Substitutions in a minibinder designed against TsaE

The target was the tRNA threonylcarbamoyladenosine biosynthesis protein TsaE from Pseudomonadota.

Target sequence: MEGEYLVRDASETQALGQSFAAVVTAPAMIHLQGDLGAGKTTFIQGMVRGFGTDVAVLSPTYTLVEEYTTKKGRVHHLDLYRISGPEEVESLGLRDRCGPEDIVLIEWPDRGGQAVPIPTWKVSLEYLDTGRSVSIAKTRE

Starting minibinder sequence: GDEEEMRRVQARMNELIAAYEKELLTNEEQDEHMRLWFRLMELMARRAERRRRERRGGGAAANQ

The two are predicted to dock like this:
């Protein structure tokens, strides 16, 4: 799954997220990077469905964290856009979300500083004239 | 104390982050990073608890 992909709309973004979820195994820490509206949450919605859940996937921008029990493990979706600093990441209980059966998906990881661990995967979404570029990279051997 | 240990943990984590930005971490380096990260979270939680006790202690003194 490592590589660079072109997605033209939300449906293709979700489908790519679902395909990526097939190769992710717990434990995993996944950082999602990109500007507002670049498709991070749409990609994650595809991933969460691909991990295997029956429930609606919600945006955690205001709640900060959403949790899903899936066939591949417990998935924690964090959105750090609105946090004021790294100390708030500790209050979200991230330490308890990084166990052997956990998959952590973090939007806006830079807002958390050192309180956010180095990821096992990075996903970067960038605007193009006619869609989005999605880069998927491993961060460990 | 905790503050000195926190500084040492953060410094080593910064070294691993800088190495990661240049190339992939080995599995051993990733494991070290996670151990340091868990320790940092513990130290931050202890600092937060001390700050809460200081606020309660200061509030109690003001009320008396």
């Amino acid at each position: 799954m490592e590589g660079e992909y072109l997605v033209r709309d939300a449906s293709e973004t979700q489908a790519l997220g679902q395909s990526f979820a097939a190769v992710v195994t717990a434990p995993a820490m996944i950082h999602l990077q990109g500007d507002l509206g670049a498709g991070k949450t749409t990609f994650i919605q595809g991933m969460v469905r691909g991990f295997g859940t029956d429930v609606a996937v919600l945006s955690p921008t205001y709640t900060l964290v959403e949790e899903y029990t899936t066939k591949k493990g417990r998935v924690h979706h964090l959105d750090l856009y609105r946090i004021s600093g790294p100390e708030e990441v500790e209050s979200l209980g991230l330490r308890d979300r990084c166990g052997p059966e956990d998959i952590v998906l973090i939007e806006w990881p830079d807002r958390g500083g050192q309180a956010v661990p180095i990821p096992t995967w990075k996903v970067s979404l960038e605007y193009l004239d006619t869609g989005r570029s999605v880069s998927i990279a491993k961060t460990r051997e | 104390g905790d503050e000195e240990e926190m500084r040492r943990v953060q410094a080593r984590m910064n070294e691993l982050i800088a190495a990661y930005e240049k190339e992939l971490l080995t599995n051993e380096e990733q494991d070290e990073h996670m151990r340091l990260w868990f320790r940092l979270m513990e130290l931050m939680a202890r600092r937060a608890e001390r700050r809460r006790r200081e606020r309660r202690g200061g509030g109690a003194a003001a009320n008396q």

All structures and binding outcomes reported here came from computation rather than experiment.

Given phenylalanine in place of the binder's Trp37 and histidine in place of Leu40, both in helix 2, the first candidate was expected to fall far short of the starting sequence in binding. Trp37 had lain against target Leu94, Arg95, Cys98, Ala115 and Pro117 and hydrogen-bonded to the Ala115 backbone, while Leu40 had touched target Gln114. The candidate could not be placed reliably. Phenylalanine's smaller ring lacks a hydrogen-bond donor, but either substitution could have been responsible.

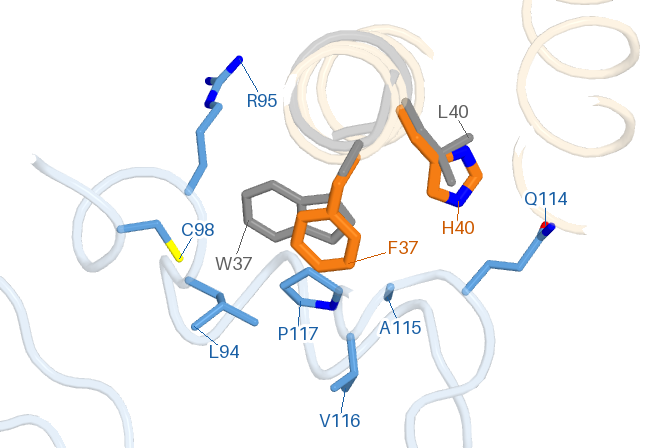
Phenylalanine for Trp37 and histidine for Leu40, overlaid on the parent pose near target Arg95, Gln114, Ala115 and Pro117, with old side chains gray, new ones orange and target residues blue. Here and below, any dashes link polar atoms that lie close in one sampled model; some don't hold up in repeat predictions, and the text doesn't count them.

Asparagine in place of Trp37, with tyrosine in place of Phe38, was predicted to compromise affinity severely. No dependable complex emerged. Phe38 had rested on target Arg95, and its contribution was not separated, but both replacements of Trp37 were consistent with a need for the broad indole ring.

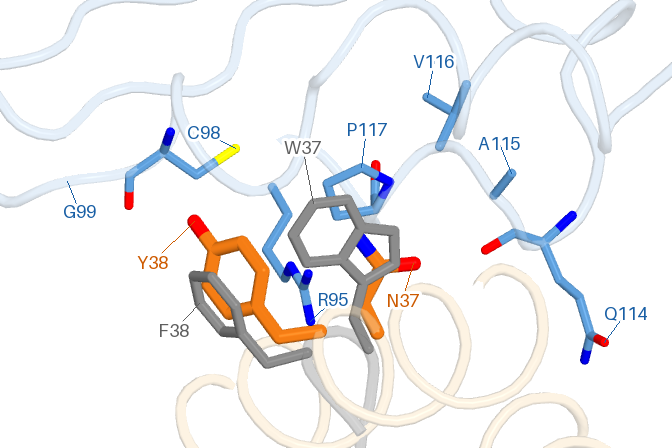
Asparagine for Trp37 and tyrosine for Phe38, overlaid on the parent pose near target Arg95, Cys98, Ala115 and Pro117.

With serine in place of Gln10 and glutamate in place of Tyr20, both in helix 1, the modelled interface became weaker. Gln10 had hydrogen-bonded to target Gln114, and Tyr20 had covered target Ile118, Pro119 and Thr139. The new arrangement was uncertain. Serine may have lacked reach, or glutamate's charge may have suited the largely nonpolar patch poorly.

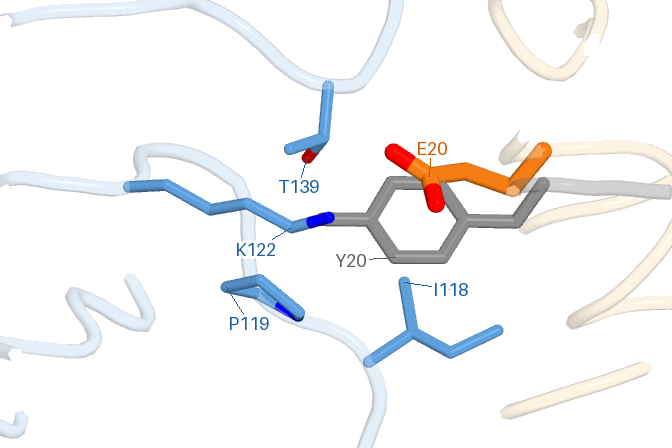
Glutamate for Tyr20, beside target Ile118, Pro119, Lys122 and Thr139.

For this binder, isoleucine in place of His33 in helix 2 was predicted to hinder binding greatly. Histidine had contacted target Pro117 and Ile118 and hydrogen-bonded to the Ile118 backbone. The candidate had no trustworthy binding geometry, perhaps because a branched aliphatic group could not reproduce the fit of a flat, polar ring.

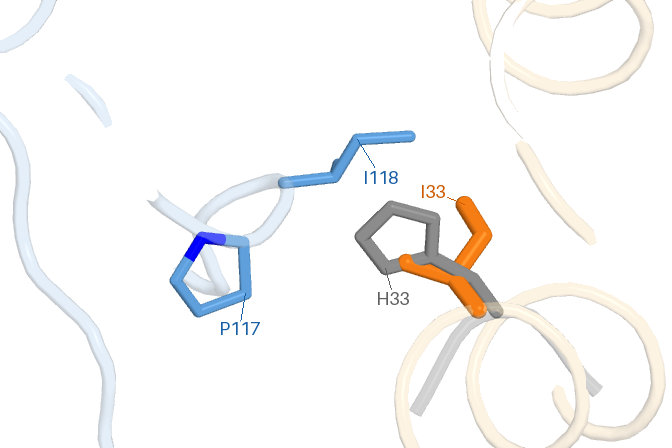
Isoleucine for His33, overlaid on the parent pose near target Pro117 and Ile118.

In models of the complex, a candidate with aspartate in place of Asn27 and arginine in place of Ala48, both in helix 2, bound more favorably than the parent sequence. Asn27 had only grazed target Arg140 and Glu141, whereas Asp27 formed a salt bridge with Arg140. Ala48 had lacked a consistent partner, whereas Arg48 paired with target Glu90 and touched Ser91. Complementary charges probably explained the gain, although neither substitution was tested alone. Both were carried forward.

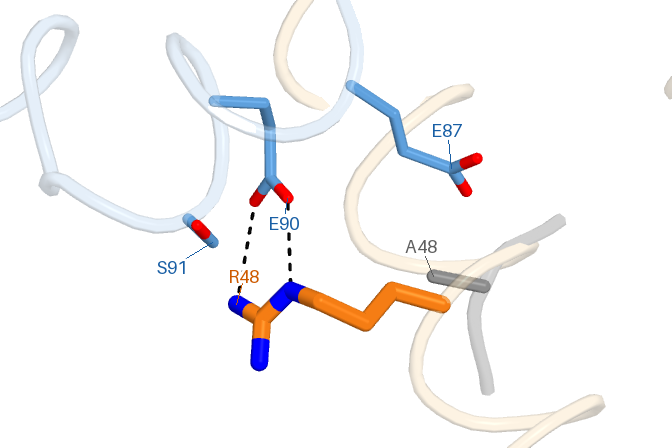
Arginine for Ala48, beside target Glu87, Glu90 and Ser91.

The predicted effect of valine in place of Ala45 in helix 2 was strongly detrimental. Both residues touched target Glu90, but with valine the binder's Arg48 lost contact with target Ser91. The extra bulk may have disturbed a close approach to this target helix.

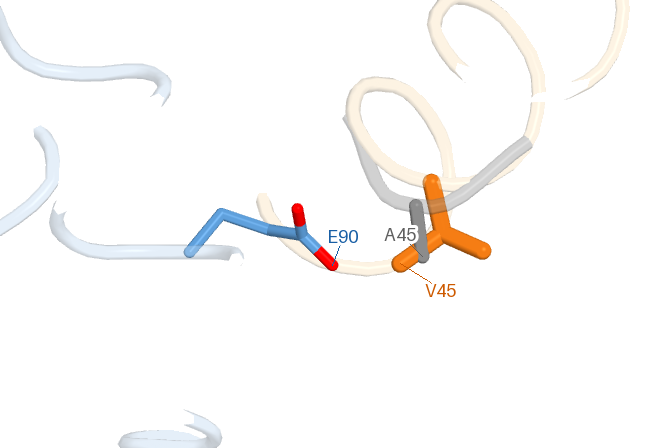
Valine for Ala45, beside target Glu90.

Given valine in place of Met34 in helix 2, the next candidate was expected to bind less well than the parent sequence. Methionine had reached target Pro117, which the shorter valine apparently could not. The binder's His33 also lost contact with that proline, and its Gln10 lost a hydrogen bond to target Gln114.

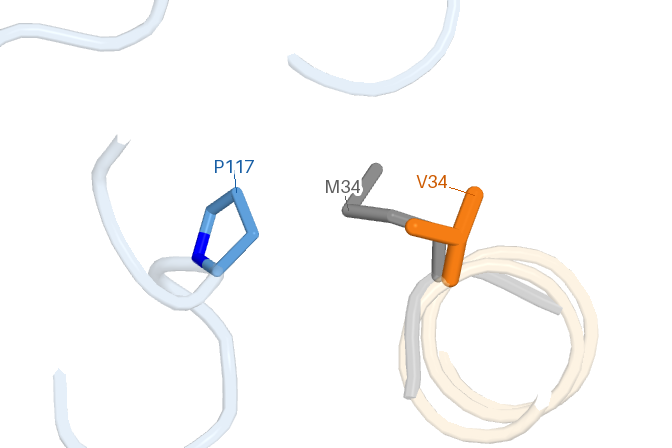
Valine for Met34, beside target Pro117.

Tryptophan in place of His33 reduced the predicted affinity. It retained contact with target Pro117 and Ile118, and the binder's Trp37 gained a hydrogen bond to the target's Gln114 backbone. However, binder Ile17 and Tyr20 separated from target Ile118, and Tyr20 from target Pro119, suggesting that the larger ring crowded helix 1 away from this loop.

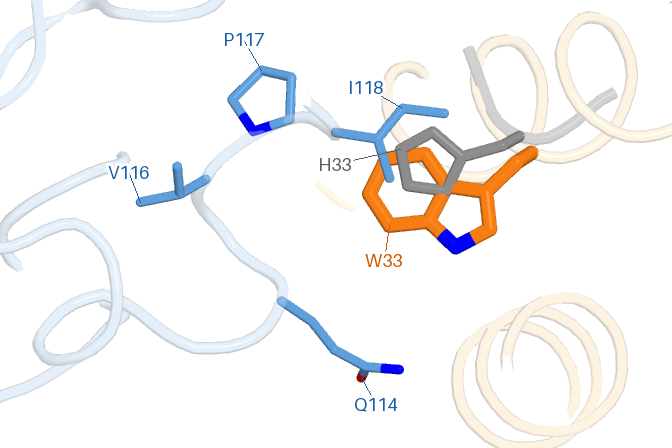
Tryptophan for His33, beside target Gln114, Val116, Pro117 and Ile118.

With histidine in place of Asn14 and glycine in place of Tyr20, the computed interface became much weaker. Asn14, in helix 1, had hydrogen-bonded to target Gln114, and the candidate's own contacts could not be established. Glycine removed the ring that had covered target Ile118 and Pro119 and may have loosened the helix, although histidine could also have contributed.

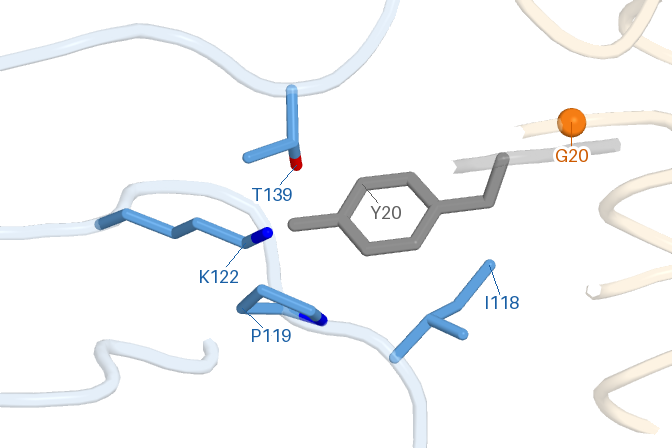
Glycine for Tyr20, beside target Ile118, Pro119, Lys122 and Thr139.

Glutamine in place of Tyr20, on its own, was expected to impair binding severely. Again the binder could not be positioned with confidence. Together with the glutamate and glycine candidates, this suggested that target Ile118, Pro119 and Thr139 favored a broad aromatic partner.

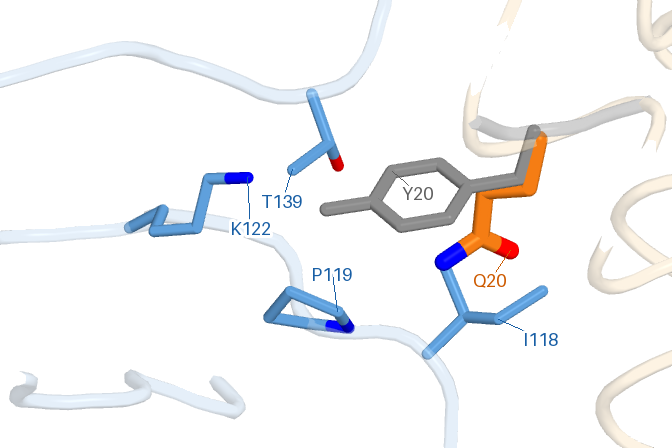
Glutamine for Tyr20, overlaid on the parent pose near target Ile118, Pro119 and Thr139.

In the modelling, a candidate with asparagine in place of Met41 in helix 2 bound far less favorably than the parent sequence. Methionine had fitted against target Glu90, Arg95 and Ala115. No reliable structure was obtained, and the short, polar amide probably could not fill the same space.

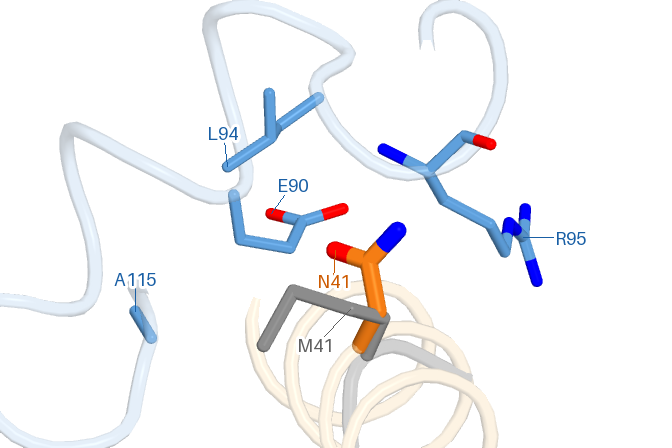
Asparagine for Met41, overlaid on the parent pose near target Glu90, Leu94, Arg95 and Ala115.

The computed effect of tyrosine in place of Gln30 in helix 2 was strongly beneficial. Glutamine had touched only target Arg140. Tyrosine kept that contact, extended to target Ile118 and Thr120, and hydrogen-bonded to the Ile118 backbone, while binder Leu25 also met Ile118. The ring appeared to supply packing surface while presenting its hydroxyl to the target loop. Tyr30 joined the parent sequence.

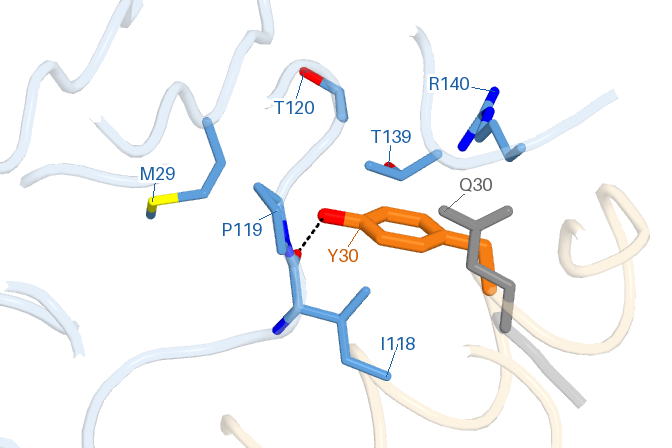
Tyrosine for Gln30, beside target Ile118, Thr120 and Arg140.

Given serine in place of Asn14, the candidate was expected to surpass the parent sequence in binding. The hydrogen bond to target Gln114 persisted, binder Met13 came against that same residue, and binder Asp31 gained a salt bridge with target Arg140. The smaller polar side chain may have allowed closer seating. Ser14 was retained.

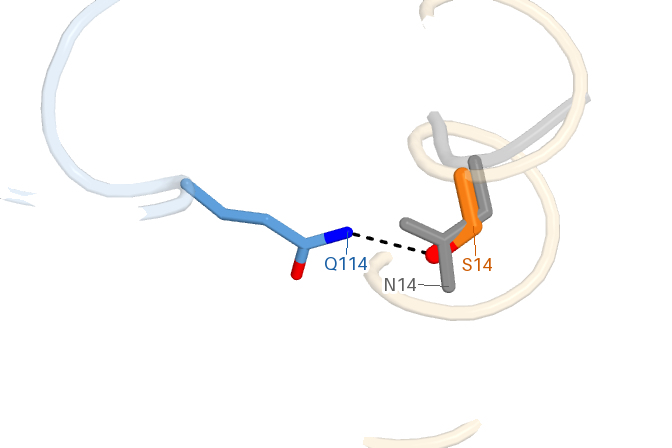
Serine for Asn14, beside target Gln114.

Arginine in place of Leu40 sharply lowered the predicted affinity. It still touched target Gln114 and added a salt bridge with target Glu90, and binder Leu24 gained contacts with target Thr139, Arg140 and Glu141. However, binder Gln10 lost its packing and backbone hydrogen bond with Gln114, and binder Met44 left target Pro86. The long, charged side chain seemed to cost more in fit than it returned.

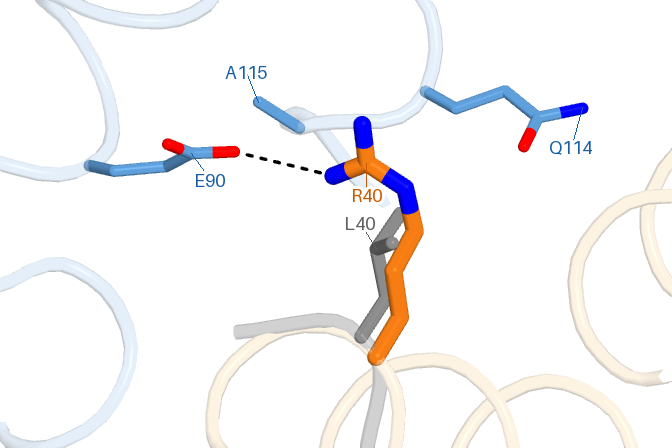
Arginine for Leu40, beside target Glu90, Gln114 and Ala115.

With tyrosine in place of Met44 in helix 2, the modelled interface weakened. Tyrosine kept the contacts with target Glu87 and Glu90 but lost Pro86, although binder Leu24 again reached the target's C-terminal residues. Flexible methionine probably followed this helical surface better than a rigid ring.

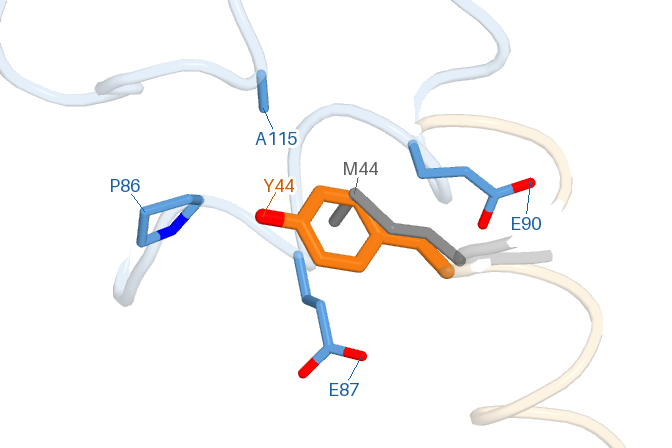
Tyrosine for Met44, beside target Pro86, Glu87 and Glu90.

For this binder, tryptophan in place of Arg48 was predicted to hinder binding greatly. The salt bridge with target Glu90 and the contact with Ser91 disappeared, and tryptophan found no lasting partner. Binder Met41 and Met44 also lost Glu90, suggesting that the charge pair had helped hold this region together.

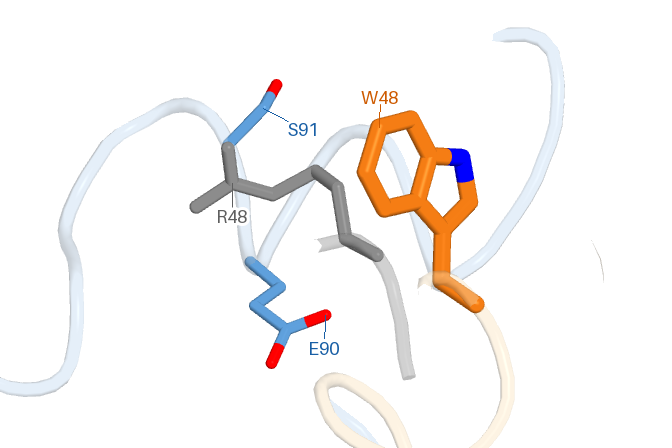
Tryptophan for Arg48, beside target Glu90 and Ser91.

In models of the complex, a candidate with tyrosine in place of Asp27 bound about as favorably as the parent sequence. Tyrosine leaned on target Glu141, while the salt bridges from binder Asp27 and Asp31 to target Arg140 were lost. Either those bridges contributed little or the new contact offset them. Asp27 was kept.

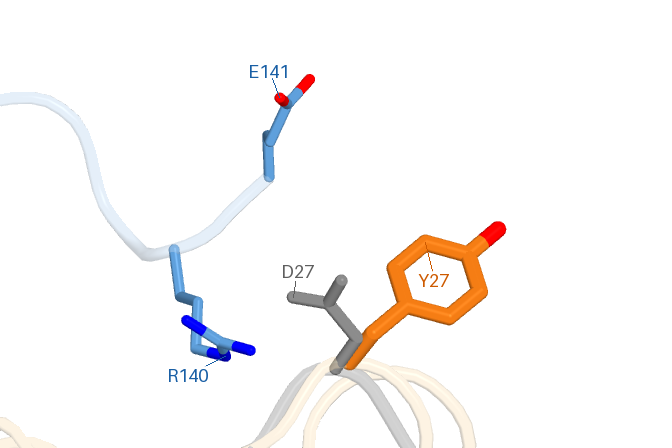
Tyrosine for Asp27, beside target Arg140 and Glu141.

The expected effect of glutamate in place of Phe38 in helix 2 was detrimental. Phenylalanine had lain against target Arg95 and Cys98, whereas glutamate scarcely reached Arg95 despite its opposite charge. Binder Tyr20 also lost target Pro119. New contacts from the binder's loop, Leu24 with target Thr139 and Arg140 and a backbone hydrogen bond from Leu25 to Thr139, apparently did not make up for the lost ring.

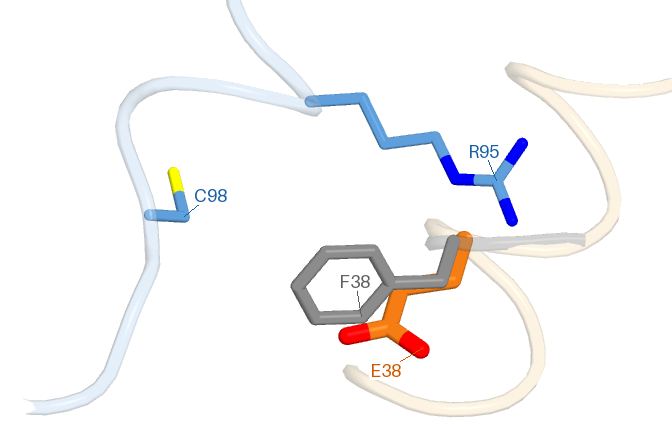
Glutamate for Phe38, beside target Arg95 and Cys98.

The best design overall carried Ser14, Asp27, Tyr30 and Arg48, and was predicted to bind far better than the starting sequence, with a confidently modelled interface.

Final sequence: GDEEEMRRVQARMSELIAAYEKELLTDEEYDEHMRLWFRLMELMARRRERRRRERRGGGAAANQ

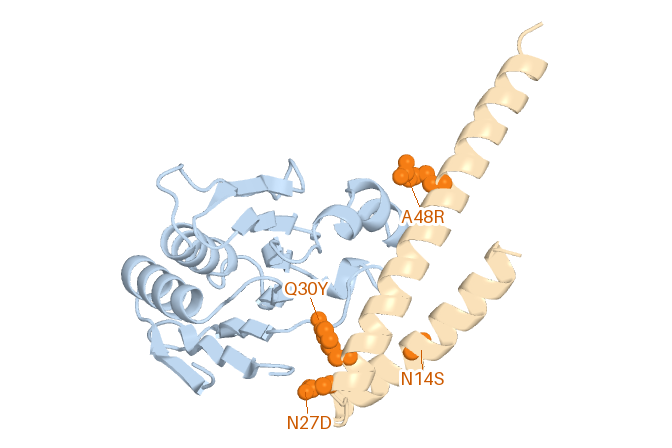
The final complex, with the target pale blue, the binder pale orange and side chains that differ from the start as orange spheres.

The predictions favored a binder that covered the target loop from Gln114 to Thr120, and the adjacent Arg95 and Cys98, with aromatic and other nonpolar side chains. On the binder, these were tyrosines at 20 and 30, phenylalanine at 38, methionines at 34 and 41, leucine at 40 and tryptophan at 37, although Trp37 was only replaced alongside other residues. Rings that also hydrogen-bonded to the target backbone, as Tyr30, His33 and Trp37 did, appeared particularly suitable. Target Gln114 was best served by a small polar residue at binder position 14. Along the acidic target helix bearing Glu87 and Glu90, the models preferred flexible Met44, small Ala45 and positively charged Arg48, while binder position 27 accepted either aspartate or tyrosine.

The predictions disfavored shortening the nonpolar side chains, introducing charge at binder positions 38 or 40, adding bulk at 45, and replacing His33 with a branched or larger residue. An added salt bridge or hydrogen bond did not improve predicted binding when established packing was lost along with it.